# Substitutions in a minibinder against a cupin barrel protein

The target is the Cupin 2 conserved barrel domain protein from Novosphingobium sp. PP1Y.

Target sequence: MFLLALGGLSASSCLSAETLVPPKERTGLSNSVIAAVDLPKDFDMSKDRELRMRKITLAPGGGLPMHGHLERPSVAYILSGALIEFRDDGSEPRTLTAGQAYRAFESGHALLNTGSEPAVFIEVDLPTVR

Starting binder: GAVFDPKKDGPLRIELSASDTADPKTIKLTAELLGPDGKPFKFPKRKNPKPAVVSVTFPRNDKSPKPSEPQYNLKTQDVTTKQ

Folding the sequences together gives this model.
């Protein structure tokens, strides 16, 4: 009668068909996670920060020099055009086109538009408020 | 003011997701700052509350995969932060 039977049954019986409980996790969403950054447990949230979404256009031949994201972790989605991403972690440069994404946190990166069309991307980061 | 406690409030996760809209020439992007419970983080209250969820619709390249298509939900993005 003891714990073993209750243990198995209690998992199901704790949530009777009629009882409404808050969901424990995301379910039934019709979207796709395209990029994410897990922050370390000690990430410095004592600073005043905001979640910022920006639309960035990089003209043909334009670029962003190597820069770091340790103080503003970021994810991004390419809306149109193409970018070459360079990283300072020894990985090979890669080309990102519309529908693709990047994440930046631990490594610095640089971006370059070698194409003839503007590269348009949406960047989300967590900067300190100034 | 409120103080962030890493043991209770962290770790955090920044998540960018995409979804279809009624207009096939647009895409909806949702940015979230999530707490360990998978819910939007509650910033300390100040004069101006800050959102932990931002959702905006943009024009998109017609040729890019739609969020609802299987190839869009790609391993190549290393998109799941599986524990």
């Amino acid at each position: 009668m003891f714990l073993l039977a209750l243990g198995g049954l209690s998992a199901s019986s704790c949530l009777s068909a009629e009882t409404l409980v808050p969901p424990k996790e995301r379910t039934g969403l019709s979207n796709s996670v395209i990029a994410a950054v897990d922050l370390p447990k000690d990430f410095d949230m004592s600073k005043d920060r905001e979640l910022r979404m920006r639309k960035i256009t990089l003209a043909p031949g334009g670029g962003l020099p190597m820069h770091g994201h340790l103080e503003r972790p970021s994810v991004a989605y390419i809306l149109s055009g193409a970018l070459i991403e360079f990283r300072d972690d020894g990985s090979e440069p890669r080309t990102l086109t519309a529908g693709q994404a990047y994440r930046a946190f631990e490594s610095g990166h640089a971006l370059l538009n070698t194409g003839s069309e503007p590269a348009v991307f949406i960047e989300v980061d967590l900067p300190t408020v100034r | 003011g409120a103080v962030f406690d890493p043991k209770k409030d962290g770790p955090l996760r920044i998540e960018l997701s995409a979804s279809d809209t009624a207009d096939p020439k647009t895409i909806k992007l949702t940015a979230e700052l999530l707490g360990p419970d998978g819910k939007p983080f509650k910033f300390p209250k100040r004069k101006n509350p800050k959102p932990a969820v931002v959702s905006v619709t943009f024009p998109r390249n017609d040729k890019s995969p739609k969020p609802s298509e299987p190839q869009y939900n790609l391993k190549t993005q290393d998109v799941t932060t599986k524990q």

All structures and binding effects here, however plausible, are computed rather than measured.

Mutant 1. E15I/L16F alters the first strand of the starting binder, our reference. E15 forms a salt bridge with target R26, and L16 touches target I34, V75 and A76. Adding these substitutions should leave binding about the same. The bridge goes, while F16 keeps its backbone hydrogen bonds and reaches target Y77, I122 and V124, so this hydrophobic patch seems to have spare room.

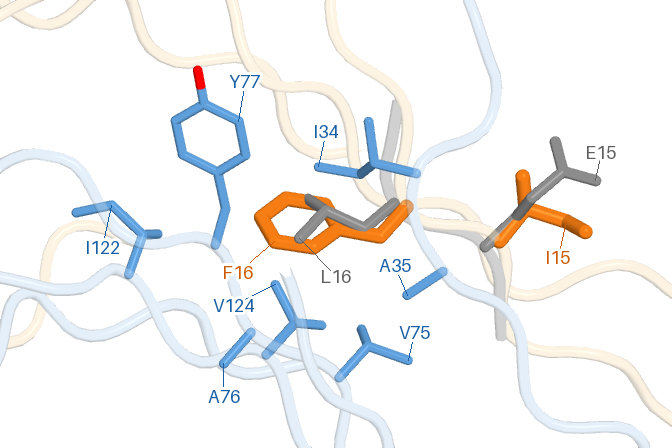
E15I/L16F near target I34, V75, Y77 and V124, with old side chains gray, new ones orange and target residues blue. These views use one predicted model apiece and draw its polar contacts as dashes; the text goes by what most predictions agree on, which may be fewer bonds.

Mutant 2. E15D/E32D shortens two binder acids that pair with target R26. The model reports essentially unaltered binding. Both salt bridges disappear and the binder shifts, suggesting that R26 is a dispensable partner.

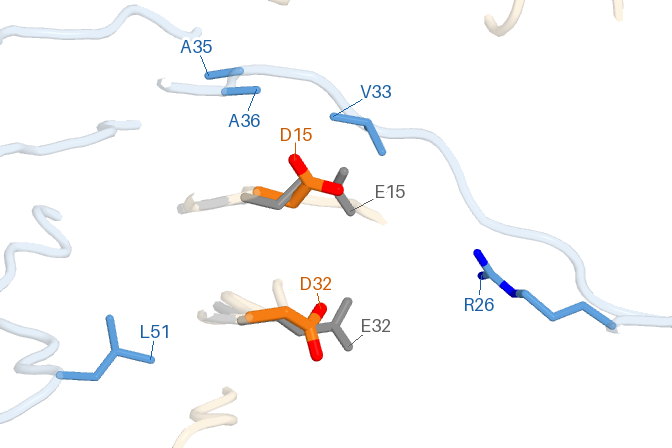
E15D/E32D with target R26, V33 and L51.

Mutant 3. V79Q/T81R changes fifth-strand positions that lack steady target contact. It yields a predicted equivalent of the reference. The binder moves, but Q79 only grazes target R94, A101 and Y102, and R81 finds no lasting partner. Both probably lie too far out to matter.

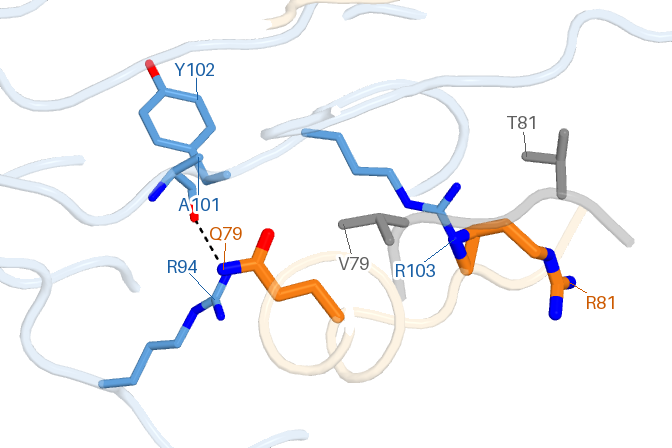
V79Q/T81R near target R94, A101 and Y102, with the old binder laid onto the new pose.

Mutant 4. F4Y/E15A replaces a loop residue resting on target M45 and the glutamate touching target R26 and V33. This variant is expected to bind about as well as the reference. The binder shifts, Y4 keeps the M45 contact, and A15 scarcely meets the target, so a long side chain at 15 appears unnecessary.

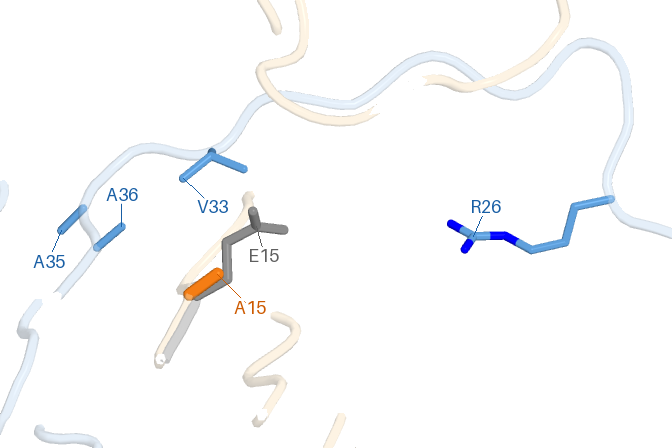
E15A with target R26, V33, A35 and A36.

Mutant 5. I27D/V54I changes binder residues lying against target Y77 and M53, respectively. The pair is likely neutral for binding. D27 hydrogen-bonds to Y77, and the larger I54 also reaches target L51 and R52, while the salt bridges to R26 lapse. Gains and losses may cancel, or all be small.

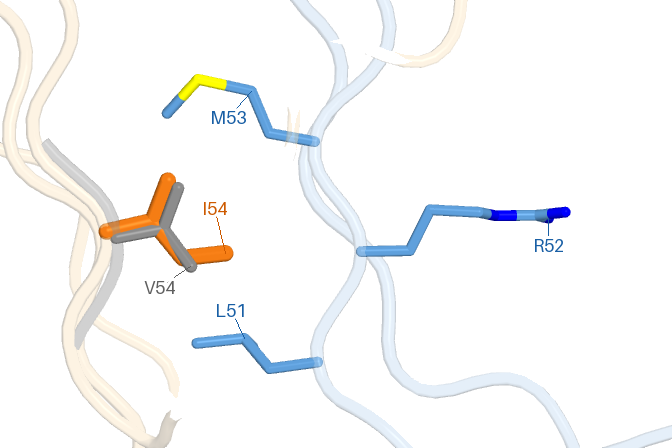
V54I with target L51, R52 and M53.

Mutant 6. L33N/K50N replaces a second-strand leucine touching target L51 and L126, and a loop lysine touching target E50. Adding it should make binding far weaker, so the reference stands. N50 still meets E50, but N33 loses L126 and only brushes L51. The binder shifts, breaking salt bridges to target R26 and D48. A polar amide between leucines is a plausible cause, though K50N is not tested alone.

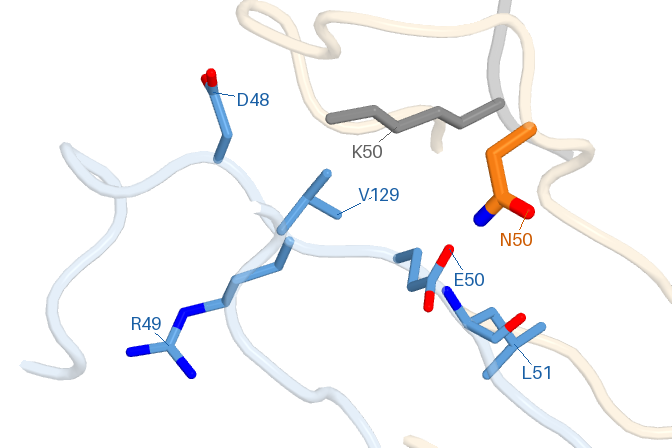
K50N with target D48, R49, E50 and L51.

Mutant 7. L16F/F43Y revisits the leucine on target I34, V75 and A76, along with a loop phenylalanine that skims target M45 and its surroundings. The model gives roughly unchanged binding. F16 again spreads across the hydrophobic patch, and Y43 hydrogen-bonds to the backbone of target K47 and R49, while the binder shifts and loses its R26 bridges. More contact need not mean a better predicted binder.

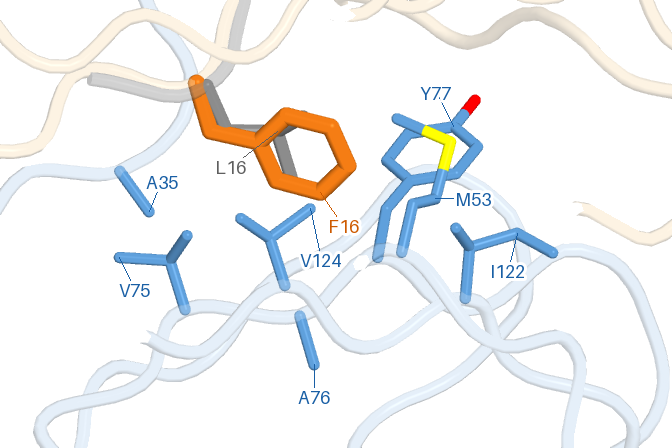
L16F with target M53, V75, Y77, I122 and V124.

Mutant 8. V54I/P70I alters the valine on target M53 and a fourth-strand proline with no steady contact. It yields a tighter predicted binder and becomes the reference. I54 covers target L51, R52 and M53, while I70 only skims target S32. Binder S64 gains hydrogen bonds to the backbone of target A98 and G99. Since V54I brought no gain alongside I27D, removing proline, which lacks a backbone NH and suits strands poorly, may be what helps.

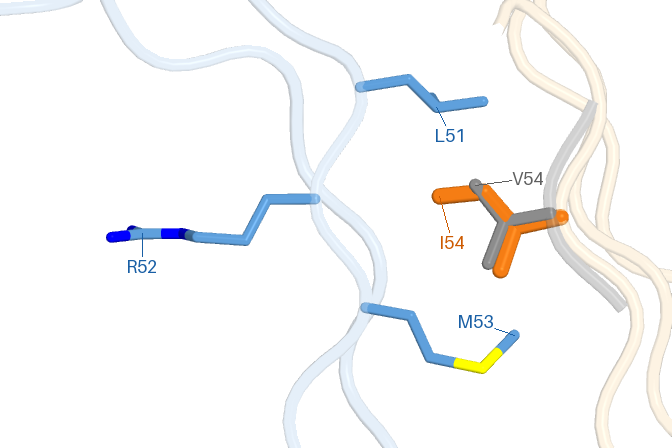
V54I with target L51, R52 and M53.

Mutant 9. L16V/L74Y changes the leucine on target I34, V75 and A76, and a loop leucine now touching target V33, I34 and A35. This variant is computed to match the reference. V16 keeps its backbone bonds and trades A76 for V124, while Y74 makes only faint contact with V33. Position 16 apparently accepts a smaller hydrophobic residue too.

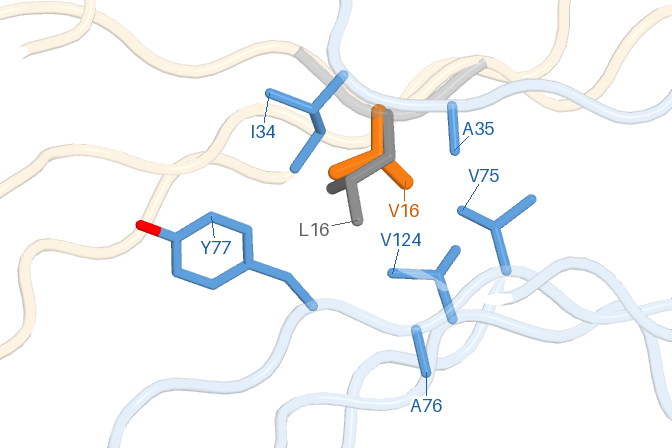
L16V with target I34, V75, A76 and V124.

Mutant 10. L16W/E32Q changes the same first-strand leucine and a glutamate that now only brushes target L51. It is likely detrimental to binding and is not kept. W16 reaches much the same residues as phenylalanine, and Q32 stays marginal, but binder L33 loses L51, and binder S17 and L74 lose target V33. Tryptophan may be bulky enough to displace other contacts, although E32Q could contribute.

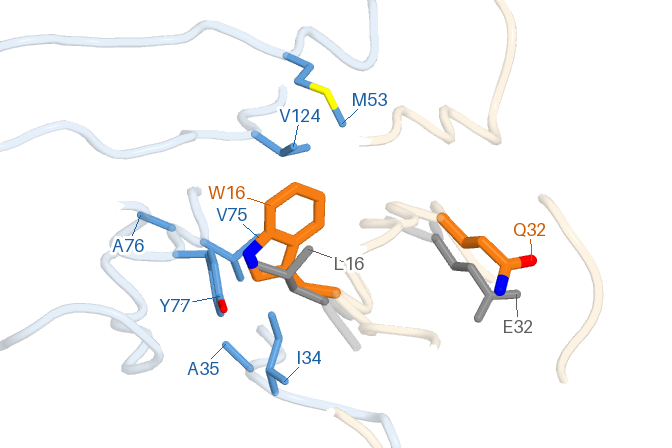
L16W/E32Q with target I34, M53, V75, Y77 and V124.

Mutant 11. P11K/R13V replaces a loop proline touching target K41 and the arginine bridging to target D38. Adding it should weaken binding greatly, and the reference stays. K11 takes over the D38 bridge, V13 meets target V33, and the binder shifts, losing contacts with target E50 and L51. The first strand may be slipping out of place, though either substitution could be responsible.

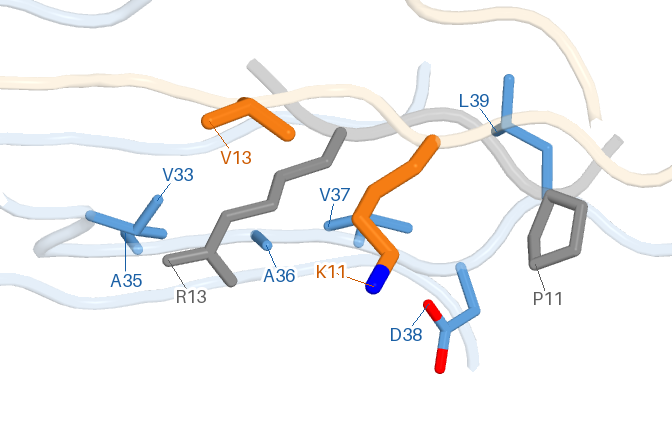
P11K/R13V near target V33, V37, D38 and L39, with the old binder laid onto the new pose.

Mutant 12. I14S/L29R replaces an isoleucine against target P73 and L126, whose backbone bonds to target V37, and a leucine against target Y77 and I122. The model reports severely impaired binding, so neither is kept. It cannot place this mutant reliably, leaving the new contacts unknown. Serine would probably leave a cavity and arginine bury a charge, and either might disrupt the hydrophobic interface.

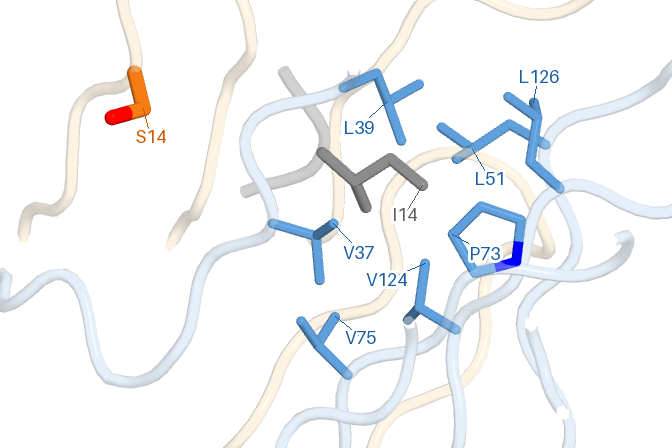
I14S near target V37, P73 and L126, with the mutant laid onto the earlier design's pose.

Mutant 13. R13K/Q71R changes the arginine paired with target D38 and a fourth-strand glutamine without steady contact. It yields a tighter predicted binder, which becomes the reference. K13 touches D38 without a salt bridge, and R71 lies against target E50 and R52. The binder repositions, giving up some contacts at target M45, D48 and L51, while its D62 bridges to target K55 and its fourth strand pairs with the backbone of target L51, M53 and K55. R71 may encourage this arrangement through the nearby acid, but its effect cannot be separated from R13K.

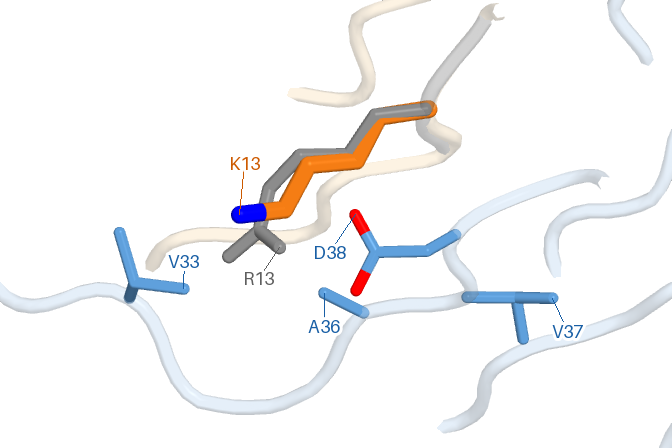
R13K with target V33, A36, V37 and D38.

Mutant 14. I27A/T81A trims the isoleucine on target Y77 and a threonine with no lasting partner. This variant is expected to bind as effectively as the reference. Neither alanine holds a target contact, and binder F58 loses target M53. Together with I27D, this suggests that position 27 contributes little.

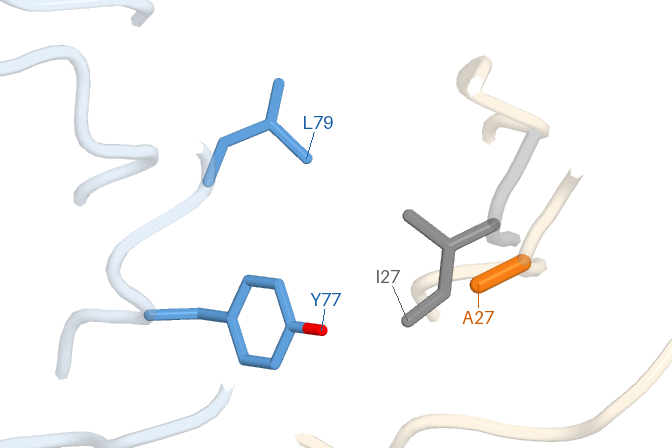
I27A with target Y77 and L79.

Mutant 15. D20Q/T57Y changes a loop aspartate that skims target L29 and S30, and a third-strand threonine lacking steady contact. It is likely neutral for binding. Q20 remains just as peripheral and Y57 finds no partner, which probably explains the indifference.

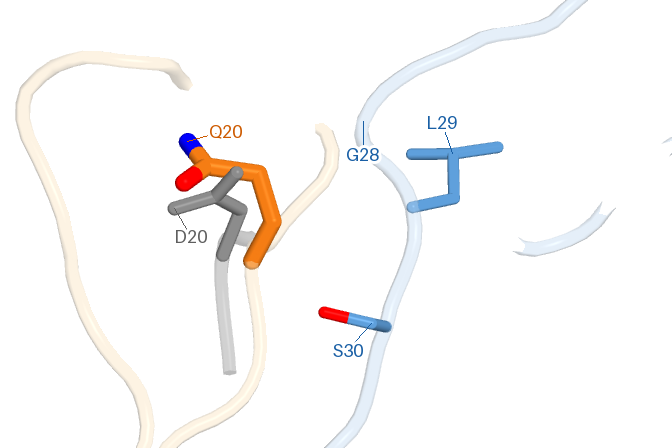
D20Q with target G28, L29 and S30.

Mutant 16. K7L/E32F replaces a loop lysine with no steady contact and the glutamate brushing target L51. Adding it should make binding weaker, and it is dropped. L7 only grazes target K41, and F32 remains marginal at L51. The binder shifts and its D62 loses target K55. The new side chains' contacts do not explain the loss.

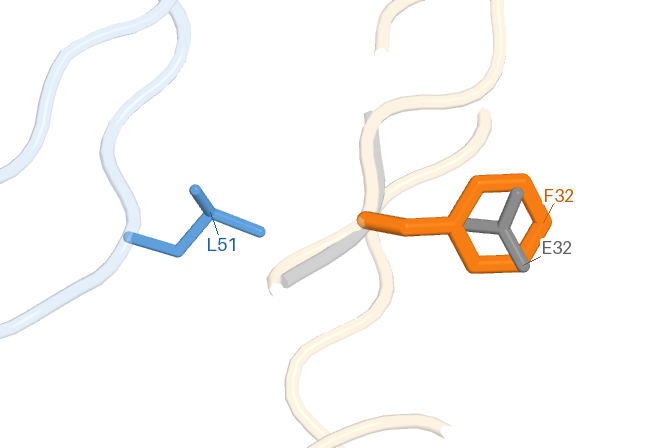
E32F with target L51.

The best predicted design is mutant 13, carrying R13K/V54I/P70I/Q71R relative to the start.

Final binder: GAVFDPKKDGPLKIELSASDTADPKTIKLTAELLGPDGKPFKFPKRKNPKPAVISVTFPRNDKSPKPSEIRYNLKTQDVTTKQ

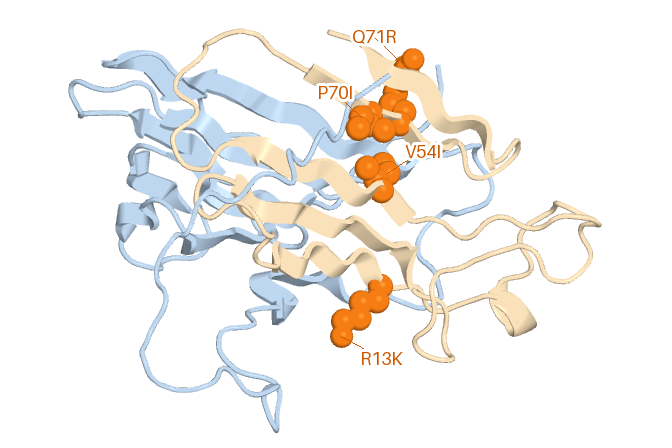
The final complex, with the target pale blue, the binder pale orange and the substituted side chains as orange spheres.

The predictions favor a binder that pairs backbones with the target along two stretches: binder residues 12 to 18 with target S32 to L39, and binder residues 68 to 74 with target R49 to K55. In the latter, the best design has isoleucine in place of proline at 70 and arginine at 71 beside target E50, though neither substitution is tested alone.

They also favor hydrophobic side chains at binder 14, 16, 29, 33, 54 and 58, facing target I34, L51, M53, P73, V75, Y77, I122, V124 and L126. Leucine, valine and phenylalanine all fit at 16. Both improved designs keep proline at 11 and a basic residue at 13 near target D38. Binder positions 15, 20, 27, 57, 79 and 81 look permissive, and salt bridges to target R26 look optional.

The predictions argue against polar or charged residues at binder 14, 29 and 33, tryptophan at 16, glutamine or phenylalanine at 32, and P11K/R13V. Each warning rests on paired substitutions, so individual blame remains uncertain.